# Designing a nanobody against a DUF3892 protein

The target is a DUF3892 domain-containing protein from Micrococcales: MADAEIKNVRKNREGDITHVGVTGRWVWTVAQVVSSVEAGSNTFYVMCPRRANVIVAKTARGYKFLKTTADTTTKNNLDSLPPL

The starting binder is a nanobody (VHH): EVQLLESGGGEVQPGGSLRLSCAASGFSSSLNPVSWYRQAPGKQREWVSTIFDDGDAEYAESVKGRFTISRDNAKNTLYLQMSSLRAEDTAVYYCATSSPQFSIGSDDGYTYWGQGTLVTVKP

Folding the sequences together gives this model.
């Protein structure tokens, strides 16, 4: 089990996060991270500026996405990371 | 089991071209980002390019405009087309992917690596 820092994100044209990772080091799709978190295989975090854990959330219609434990209704800590 | 096998390396003159191949098995290259890296003797491994699952690509600044990454989904194979080669491009080239079977490892990206293929650009 690894505990991995996400430093960079890639977004589609709509602004949705599609990939996370560390530029030049590793890139995972959101689906890969969701699977890893739900299986308990790895943990992920961001520094904003202090550690915030990455968790899986669902929309009302059941669509899975990533957020952090430090996110608020108006703040998405993953969204503010530099691009991949 | 995830496996990656690079081929197509060789000697080339400056300004020449080569196409590297990366045969993938144990995962679908159309559903996972796949990257090329290179390592010159005595140097740290350097990222070269990534092709994402949606087909878009990114490149290191040092190779932008000269290298093109692509994918053949029917063969589950990645390519790196290298043009306008320079002596500084001499390195062992590796393809790599992150697998859903996440390996415990360093902060180097939790990545499966091939064994590499040598590209030599003669001075």
């Amino acid at each position: 089990m690894a505990d991995a820092e996400i430093k960079n994100v890639r977004k589609n044209r709509e602004g949705d996060i599609t990939h996370v990772g560390v530029t030049g080091r590793w890139v995972w799709t959101v689906a890969q991270v969701v699977s890893s978190v739900e299986a308990g295989s790895n943990t992920f975090y961001v520094m904003c500026p202090r550690r915030a854990n990455v968790i899986v959330a669902k929309t009302a219609r059941g669509y899975k996405f990533l957020k952090t434990t430090a996110d608020t209704t108006t703040k998405n800590n993953l969204d503010s990371l530099p691009p991949l | 089991e995830v496996q990656l096998l690079e081929s197509g390396g060789g000697e080339v003159q400056p300004g020449g071209s080569l196409r590297l191949s990366c045969a993938a098995s144990g995962f679908s290259s159309s559903l996972n980002p796949v990257s090329w890296y290179r390592q010159a003797p005595g140097k740290q491994r350097e990222w070269v390019s990534t092709i994402f699952d949606d087909g878009d690509a990114e490149y290191a600044e040092s190779v932008k405009g000269r290298f093109t990454i692509s994918r053949d989904n029917a063969k589950n194979t990645l390519y790196l087309q290298m043009s306008s080669l320079r002596a500084e491009d001499t390195a062992v080239y590796y393809c790599a992917t992150s697998s859903p079977q996440f390996s415990i490892g360093s902060d180097d990206g939790y990545t499966y690596w091939g064994q590499g293929t040598l590209v030599t650009v003669k001075p």

The target site includes strands bearing Trp26, Trp28, Phe44, Arg10 and His19, a helical stretch from Ala31 to Ser36, and loop residues such as Asn42 and Leu84. All structures and binding effects here are computed, not measured.

Numbering is sequential along each chain and follows no antibody scheme. Residues belong to the binder unless marked as the target's, and CDR1 to CDR3 are its variable loops. Each mutant is made from, and compared with, the best design so far, and only improvements are carried forward.

## Asp54Trp, Pro100Leu, Asp108Glu

Q: The starting design has no reliable pose from which to read contacts. What happens with tryptophan in CDR2, and leucine and a longer acid in CDR3?

A: The predicted effect is negative. The pose remains uncertain, so contacts cannot explain why.

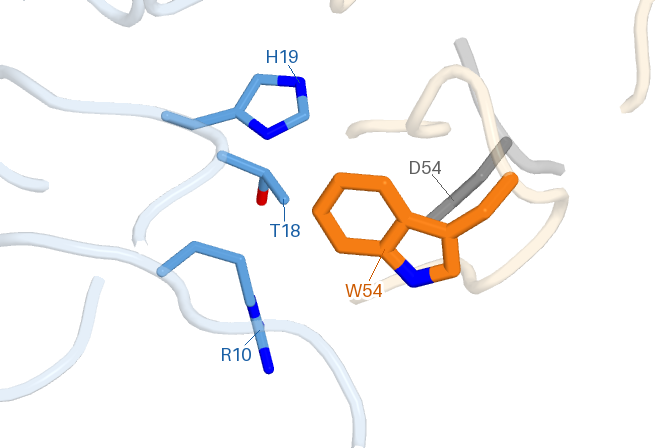
Asp54Trp near target Arg10 and His19, with the old side chain gray, the new one orange and target residues blue. The close-ups each come from a single predicted structure, whose polar contacts are dashed; the description keeps to bonds found in a majority of the models.

## Ser99Leu, Ile104Pro

Q: Still without known contacts, how does CDR3 respond to a larger hydrophobic residue at 99 and a proline at 104?

A: The pair is predicted to be harmful. Again, no dependable pose offers a reason.

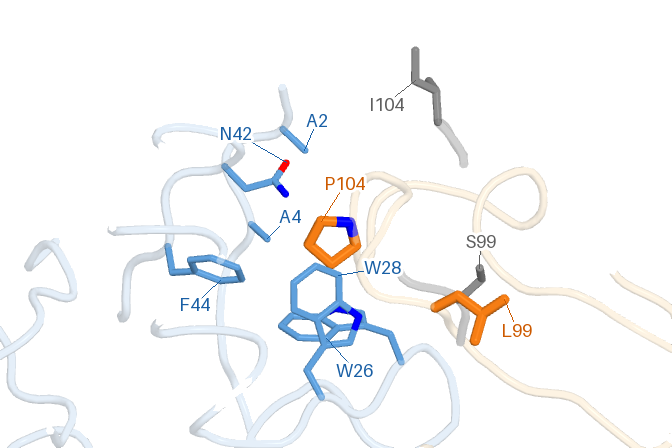
Ser99Leu and Ile104Pro, overlaid near target Trp26, Trp28 and Phe44.

## Glu58Ile, Pro100Phe, Phe102Pro, Asp107Pro

Q: None of these residues has an established partner. What follows when CDR2 loses an acid and CDR3 exchanges one proline for two elsewhere?

A: The modelled interface improves, and all four changes are kept. In a now credible pose, Ile58 rests against target Leu84, and Pro107 against target Trp26, Trp28 and Phe44. Pro102 meets target Trp28 and Gln32, while its backbone hydrogen-bonds to target Ser36 and Ser41. Phe100 has no consistent partner. Prolines stiffen loops and fit against aromatic faces, which may explain the gain, though no change is isolated.

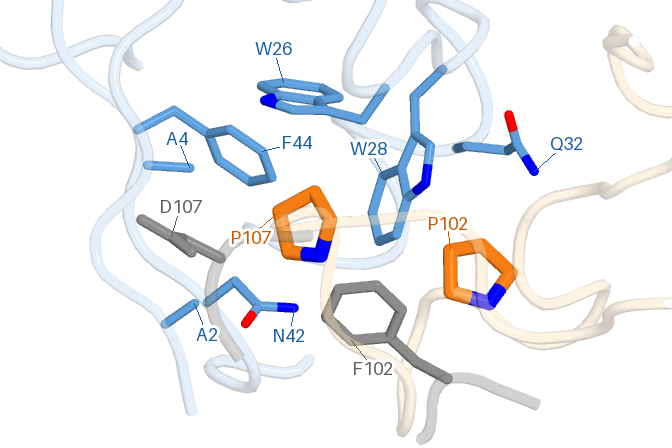
Phe102Pro and Asp107Pro, overlaid near target Trp26, Trp28, Gln32 and Phe44.

## Asp53Tyr, Ile58Phe, Ser106His

Q: In CDR2, Asp53 hydrogen-bonds to target His19 and Ile58 contacts target Leu84. In CDR3, Ser106 grazes target Ala2, Trp28 and Asn42. How do three aromatic rings fare?

A: They are predicted to be strongly deleterious, and the pose becomes unreliable. Crowding or loss of the Asp53 bond could be responsible.

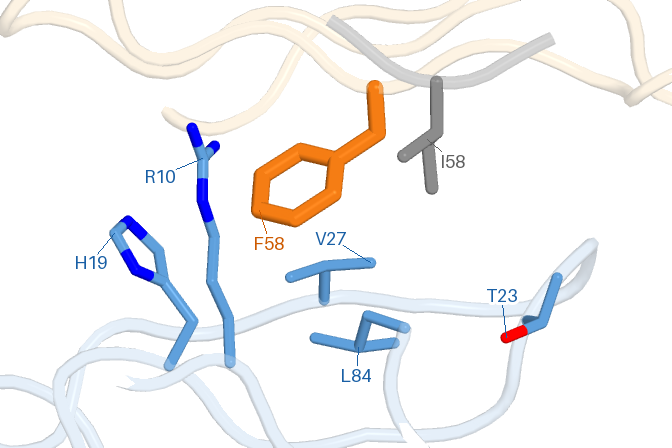
Ile58Phe near target Arg10, Thr23 and Leu84.

## Phe52Tyr, Ser98Leu

Q: Phe52 in CDR2 lies against target Arg10, His19, Val27 and Leu84. Ser98 in CDR3 hydrogen-bonds to target Trp28 and the target Val27 backbone. What if the first gains a hydroxyl and the second loses one?

A: The modelled interface deteriorates sharply, leaving no trustworthy pose. Leucine's side chain cannot make serine's bonds, and tyrosine's hydroxyl may not fit; either could account for the loss.

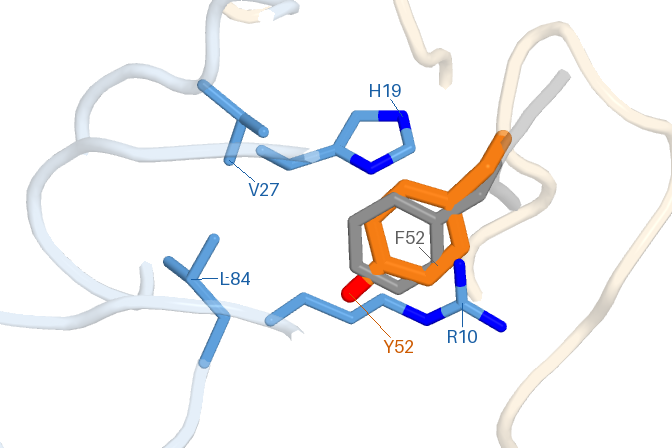
Phe52Tyr among target Arg10, His19, Val27 and Leu84.

## Asn32Asp, Pro33Val, Gly105Ser

Q: In CDR1, Asn32 hydrogen-bonds to target Gln32 and Pro33 contacts target Val27. In CDR3, the Gly105 backbone bonds to target Asn42. What do these modest changes do?

A: They are predicted to be beneficial and are carried forward. Asp32 contacts target Thr29 and takes over the bond to target His19 from Asp53. Val33 and Ser105 keep the old contacts, and Pro102 also reaches target Ser35. The acid may suit the histidine, and serine may steady the loop, but their shares are unknown.

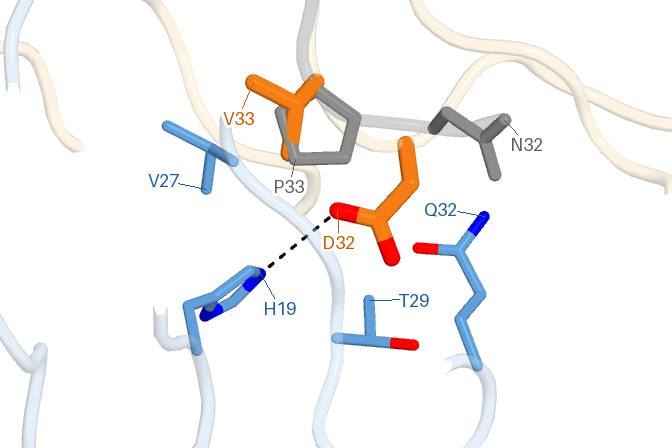
Asn32Asp and Pro33Val near target His19, Val27, Thr29 and Gln32.

## Ile58Leu, Pro102Phe, Ser105Ala, Pro107Asp

Q: Ile58 contacts target Leu84, Ser105 bonds to target Asn42, and the prolines cover the target's helix and aromatic patch. What if both prolines revert, alongside two conservative changes?

A: The predicted effect is strongly negative. The binder shifts, with Leu58 still on target Leu84, but Phe102 retains only target Trp28 and Ala105 loses the bond. Asp107 leaves the aromatics, its backbone bonding to target Arg25. A charge probably suits that patch less than a proline ring does.

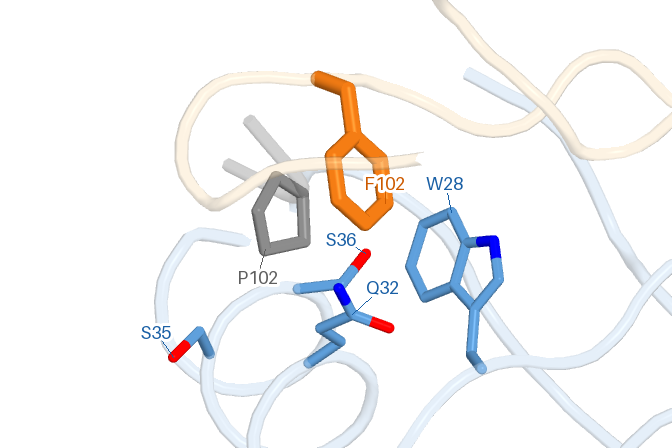
Pro102Phe near target Trp28, Gln32, Ser35 and Ser36.

## Ser99Leu, Ile104Pro

Q: Ser99 now brushes target Gln32, and Ile104 brushes target Ser41. How does this pair behave in its new setting?

A: It is predicted to be very harmful. Leu99 adds nothing, Pro104 has no lasting contact, and the pose moves, taking Pro102 off target Gln32 and Ser35. With so little direct contact at stake, an altered loop shape seems likely.

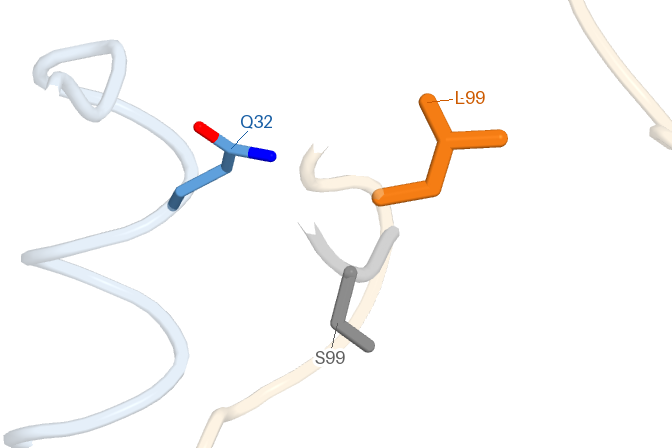
Ser99Leu beside target Gln32.

## Ser28Thr, Leu31Asp, Phe100Pro, Tyr110Pro

Q: Ser28 and Leu31 in CDR1 lack stable partners, as does Phe100, while Tyr110 in CDR3 leans on target Arg25. What comes of replacing all four?

A: The mutant is predicted to be roughly neutral and is not kept. Positions 28 and 31 stay free, and the new prolines only skim the target. Gains elsewhere, including Asp53's bond to target His19, may offset lost bonds to target Gly24 and Ser41.

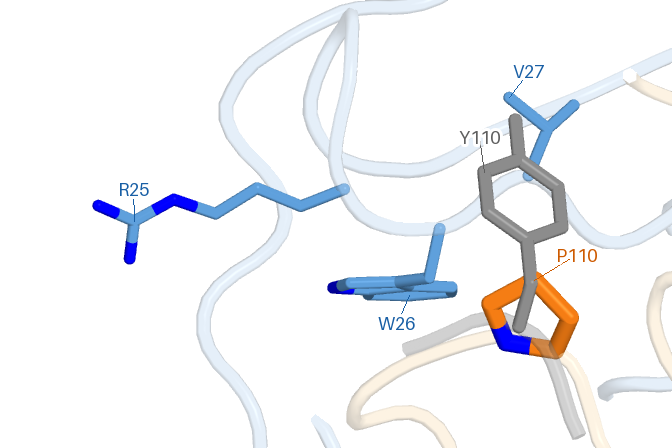
Tyr110Pro near target Arg25, Trp26 and Val27.

## Ser99Leu, Gln101Pro, Ile104Pro

Q: Ser99 and Ile104 lightly touch target Gln32 and Ser41, and Gln101 has no regular partner. What does adding Pro101 to the earlier pair produce?

A: The modelled interface deteriorates greatly. In a shifted pose, Pro101 sits on target Ala4, Trp26, Trp28 and Phe44, while Pro102 leaves target Trp28, Gln32 and Ser35. The aromatic patch seems to accept another proline at the cost of displacing the loop.

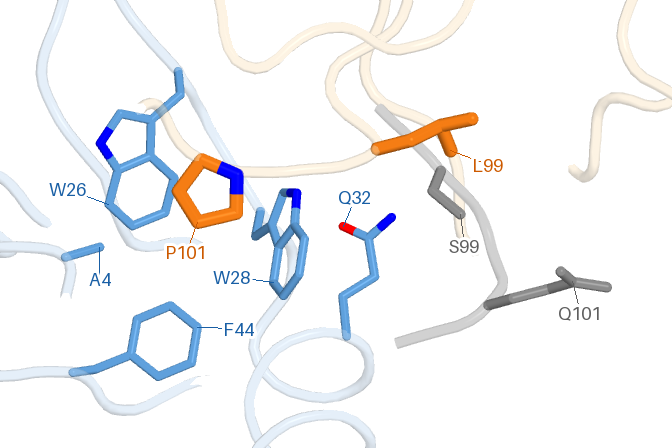
Ser99Leu and Gln101Pro, overlaid near target Trp26, Trp28, Gln32 and Phe44.

## Asp56Ser, Ile58Phe, Ser103Gln

Q: Asp56 in CDR2 forms a salt bridge with target Arg10, Ile58 contacts target Leu84, and Ser103 in CDR3 grazes target Ala39 and Ser41. What do less charge and more bulk bring?

A: The combination is predicted to be highly deleterious, with no reliable pose. Losing the salt bridge is a plausible cause, as is Phe58, now shared by two unfavorable mutants.

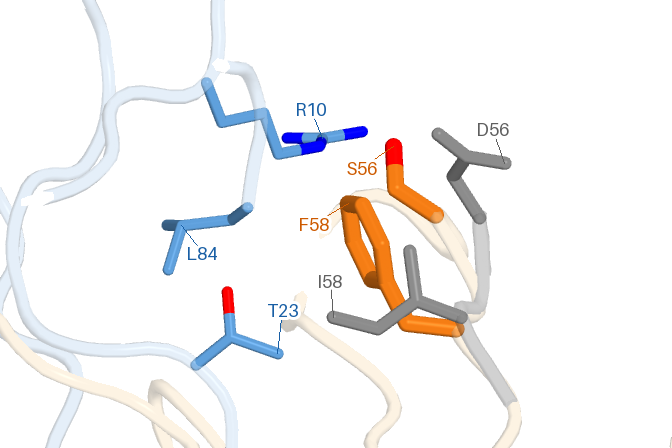
Asp56Ser and Ile58Phe, overlaid near target Arg10, Thr23 and Leu84.

## Ser98Asp, Tyr110Pro

Q: Ser98 now only skims target Val27 and Trp28, and Tyr110 rests on target Arg25. How do an acid and a proline fare at the ends of CDR3?

A: The predicted effect is positive, and both are kept. Asp98 hydrogen-bonds to target Trp28, while Pro110 hardly reaches target Arg25. Phe100 gains target Gln32 and Ser35, and Ser105 gains target Trp28, although Pro102 leaves target Trp28 and Gln32. A carboxylate is a good acceptor for tryptophan's ring NH, so Asp98 may contribute, but it is not tested alone.

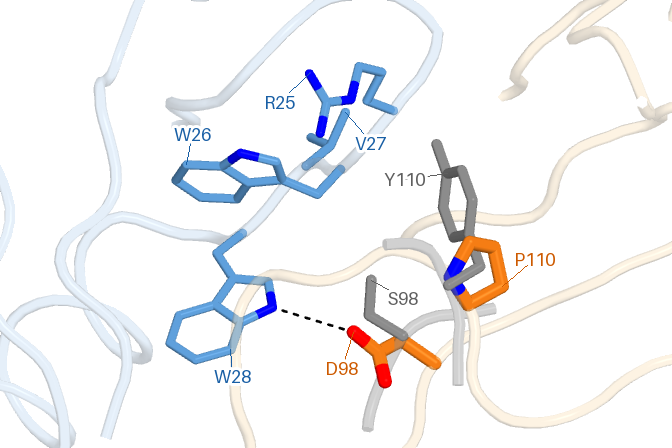
Ser98Asp and Tyr110Pro near target Arg25, Val27 and Trp28.

## Asp32Tyr, Phe52Asn, Ser105Leu, Pro107Met

Q: Asp32 bonds to target His19, Phe52 contacts target Arg10 and His19, Ser105 meets target Trp28 and Asn42, and Pro107 covers the aromatic patch. What if Phe52 shrinks and the others grow?

A: The mutant is predicted to be severely harmful and cannot be placed with confidence. Contacts in all three loops are probably disturbed, so no single cause stands out.

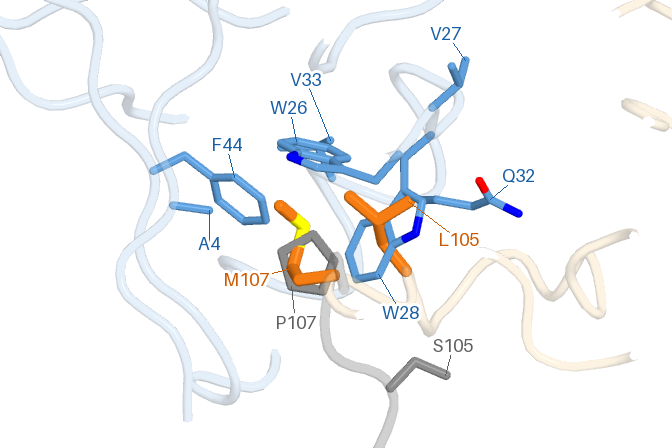
Ser105Leu and Pro107Met, overlaid near target Trp26, Trp28 and Phe44.

## Asp32Thr, Asp54Trp, Asp98Met, Ser106His

Q: Asp32 and Asp98 hydrogen-bond to target His19 and Trp28, Asp54 forms a salt bridge with target Arg10, and Ser106 brushes target Ala2, Trp28 and Asn42. What follows from replacing three acids and enlarging the serine?

A: The modelled interface deteriorates markedly, and the pose is uncertain. Lost polar pairings are a likely reason, though Trp54 and His106 may also be too bulky.

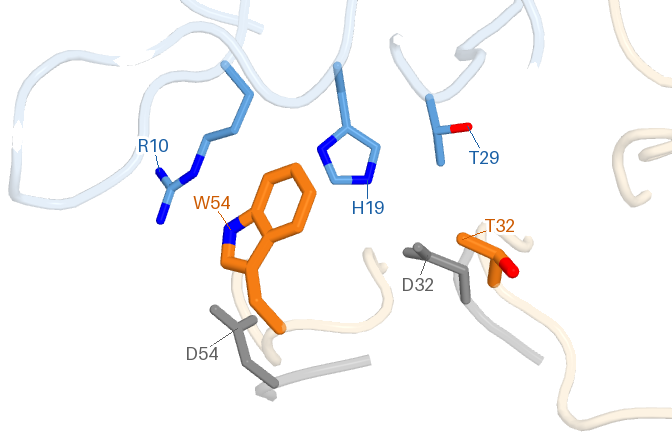
Asp32Thr and Asp54Trp near target Arg10, His19 and Thr29.

## Asp32Asn, Asp53Glu, Ser99Leu, Gln101Pro

Q: Asp32 bonds to target His19, while the other three have no persistent contacts. What happens when it reverts, the acid at 53 lengthens, and Leu99 and Pro101 return?

A: The changes are predicted to be helpful and are retained. Glu53 takes the bond to target His19, perhaps through its longer reach, and Asn32 contacts target Thr29. The Leu99 backbone bonds to target Gln32, Pro101 grazes target Ser35, and Pro102 regains target Trp28. Earlier Leu99 mutants all carry Pro104, which makes that proline the suspect, although the surrounding sequence also differs.

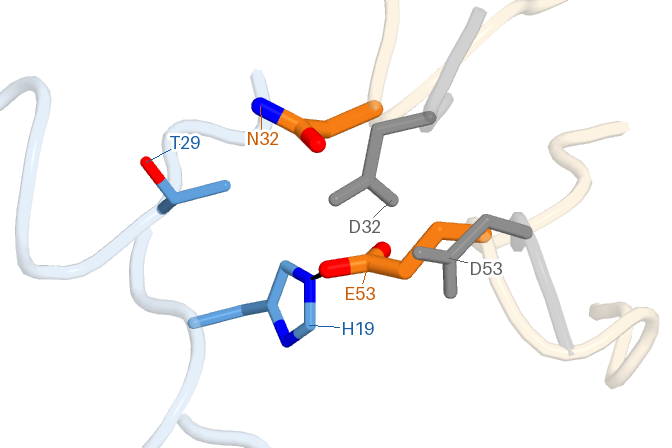
Asp32Asn and Asp53Glu near target His19 and Thr29.

## Asp98Ser, Leu99Ala, Phe100Pro

Q: Asp98 bonds to target Trp28, Leu99 bonds to target Gln32, and Phe100 lies on target Ala31 and Gln32. How do smaller side chains compare?

A: The predicted effect is negative. All three make only glancing contact, and framework Tyr37 loses a bond to the target Arg25 backbone. This stretch probably helps seat CDR3 against the helix.

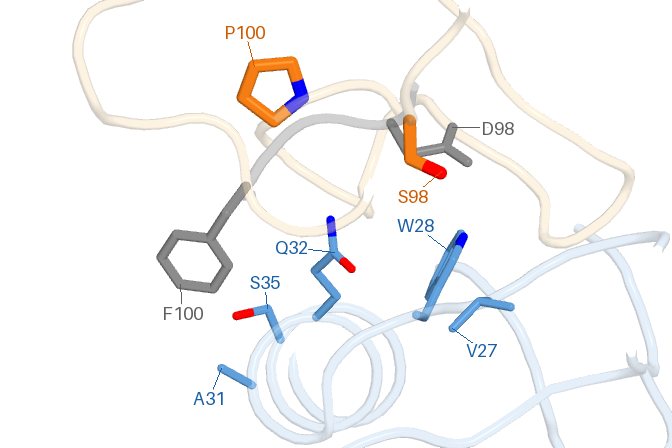
Asp98Ser and Phe100Pro near target Trp28, Ala31 and Gln32.

## Ser29Ile, Asp98Gly, Phe100Pro, Ser105Asp

Q: Ser29 in CDR1 has no stable partner, Asp98 bonds to target Trp28, Phe100 contacts the target helix, and Ser105 meets target Trp28 and Asn42. What results from these changes, which move an acid along CDR3?

A: They are predicted to be strongly deleterious. The binder shifts, Ile29, Gly98 and Asp105 hold no contacts, and Pro100 merely brushes target Trp26. The backbone bonds of Leu99 and Pro107 also vanish, suggesting that much of CDR3 is unseated.

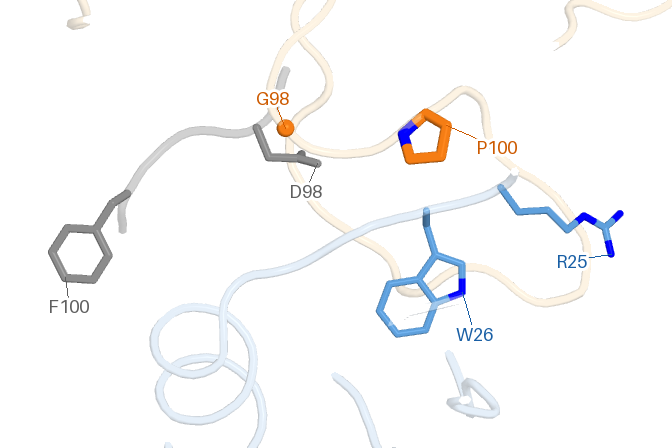
Asp98Gly and Phe100Pro, overlaid near target Arg25 and Trp26.

## What this target wants

The best design overall is the Asp32Asn, Asp53Glu, Ser99Leu, Gln101Pro mutant: EVQLLESGGGEVQPGGSLRLSCAASGFSSSLNVVSWYRQAPGKQREWVSTIFEDGDAIYAESVKGRFTISRDNAKNTLYLQMSSLRAEDTAVYYCATDLFPPSISSPDGPTYWGQGTLVTVKP

Its modelled interface is confident and greatly improved over the start. It carries Pro33Val, Asp53Glu, Glu58Ile, Ser98Asp, Ser99Leu, Pro100Phe, Gln101Pro, Phe102Pro, Gly105Ser, Asp107Pro and Tyr110Pro.

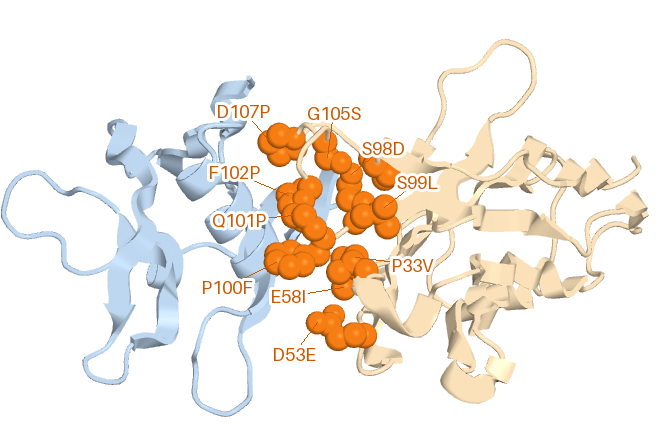
The final complex, with the target pale blue, the binder pale orange and side chains that differ from the start as orange spheres.

The predictions favor a CDR3 fitted to the target's aromatic patch. Pro107 covers target Trp26, Trp28 and Phe44, while Pro102, a small Ser105 and a hydrogen-bond acceptor at 98 surround target Trp28. An aromatic residue at 100 and the backbone at 99 engage the helix.

In CDR2, they favor acids at 54 and 56 for target Arg10, glutamate at 53 for target His19, and hydrophobic Phe52 and Ile58 against target Leu84. Asn32, Val33 and framework Tyr37 and Trp47 complete the interface.

They disfavor proline at 104, rings at 58 and 106, removing the acids at 54, 56 or 98, and replacing Phe52, Pro102 or Pro107. Because every mutant combines changes, each of these preferences remains an inference.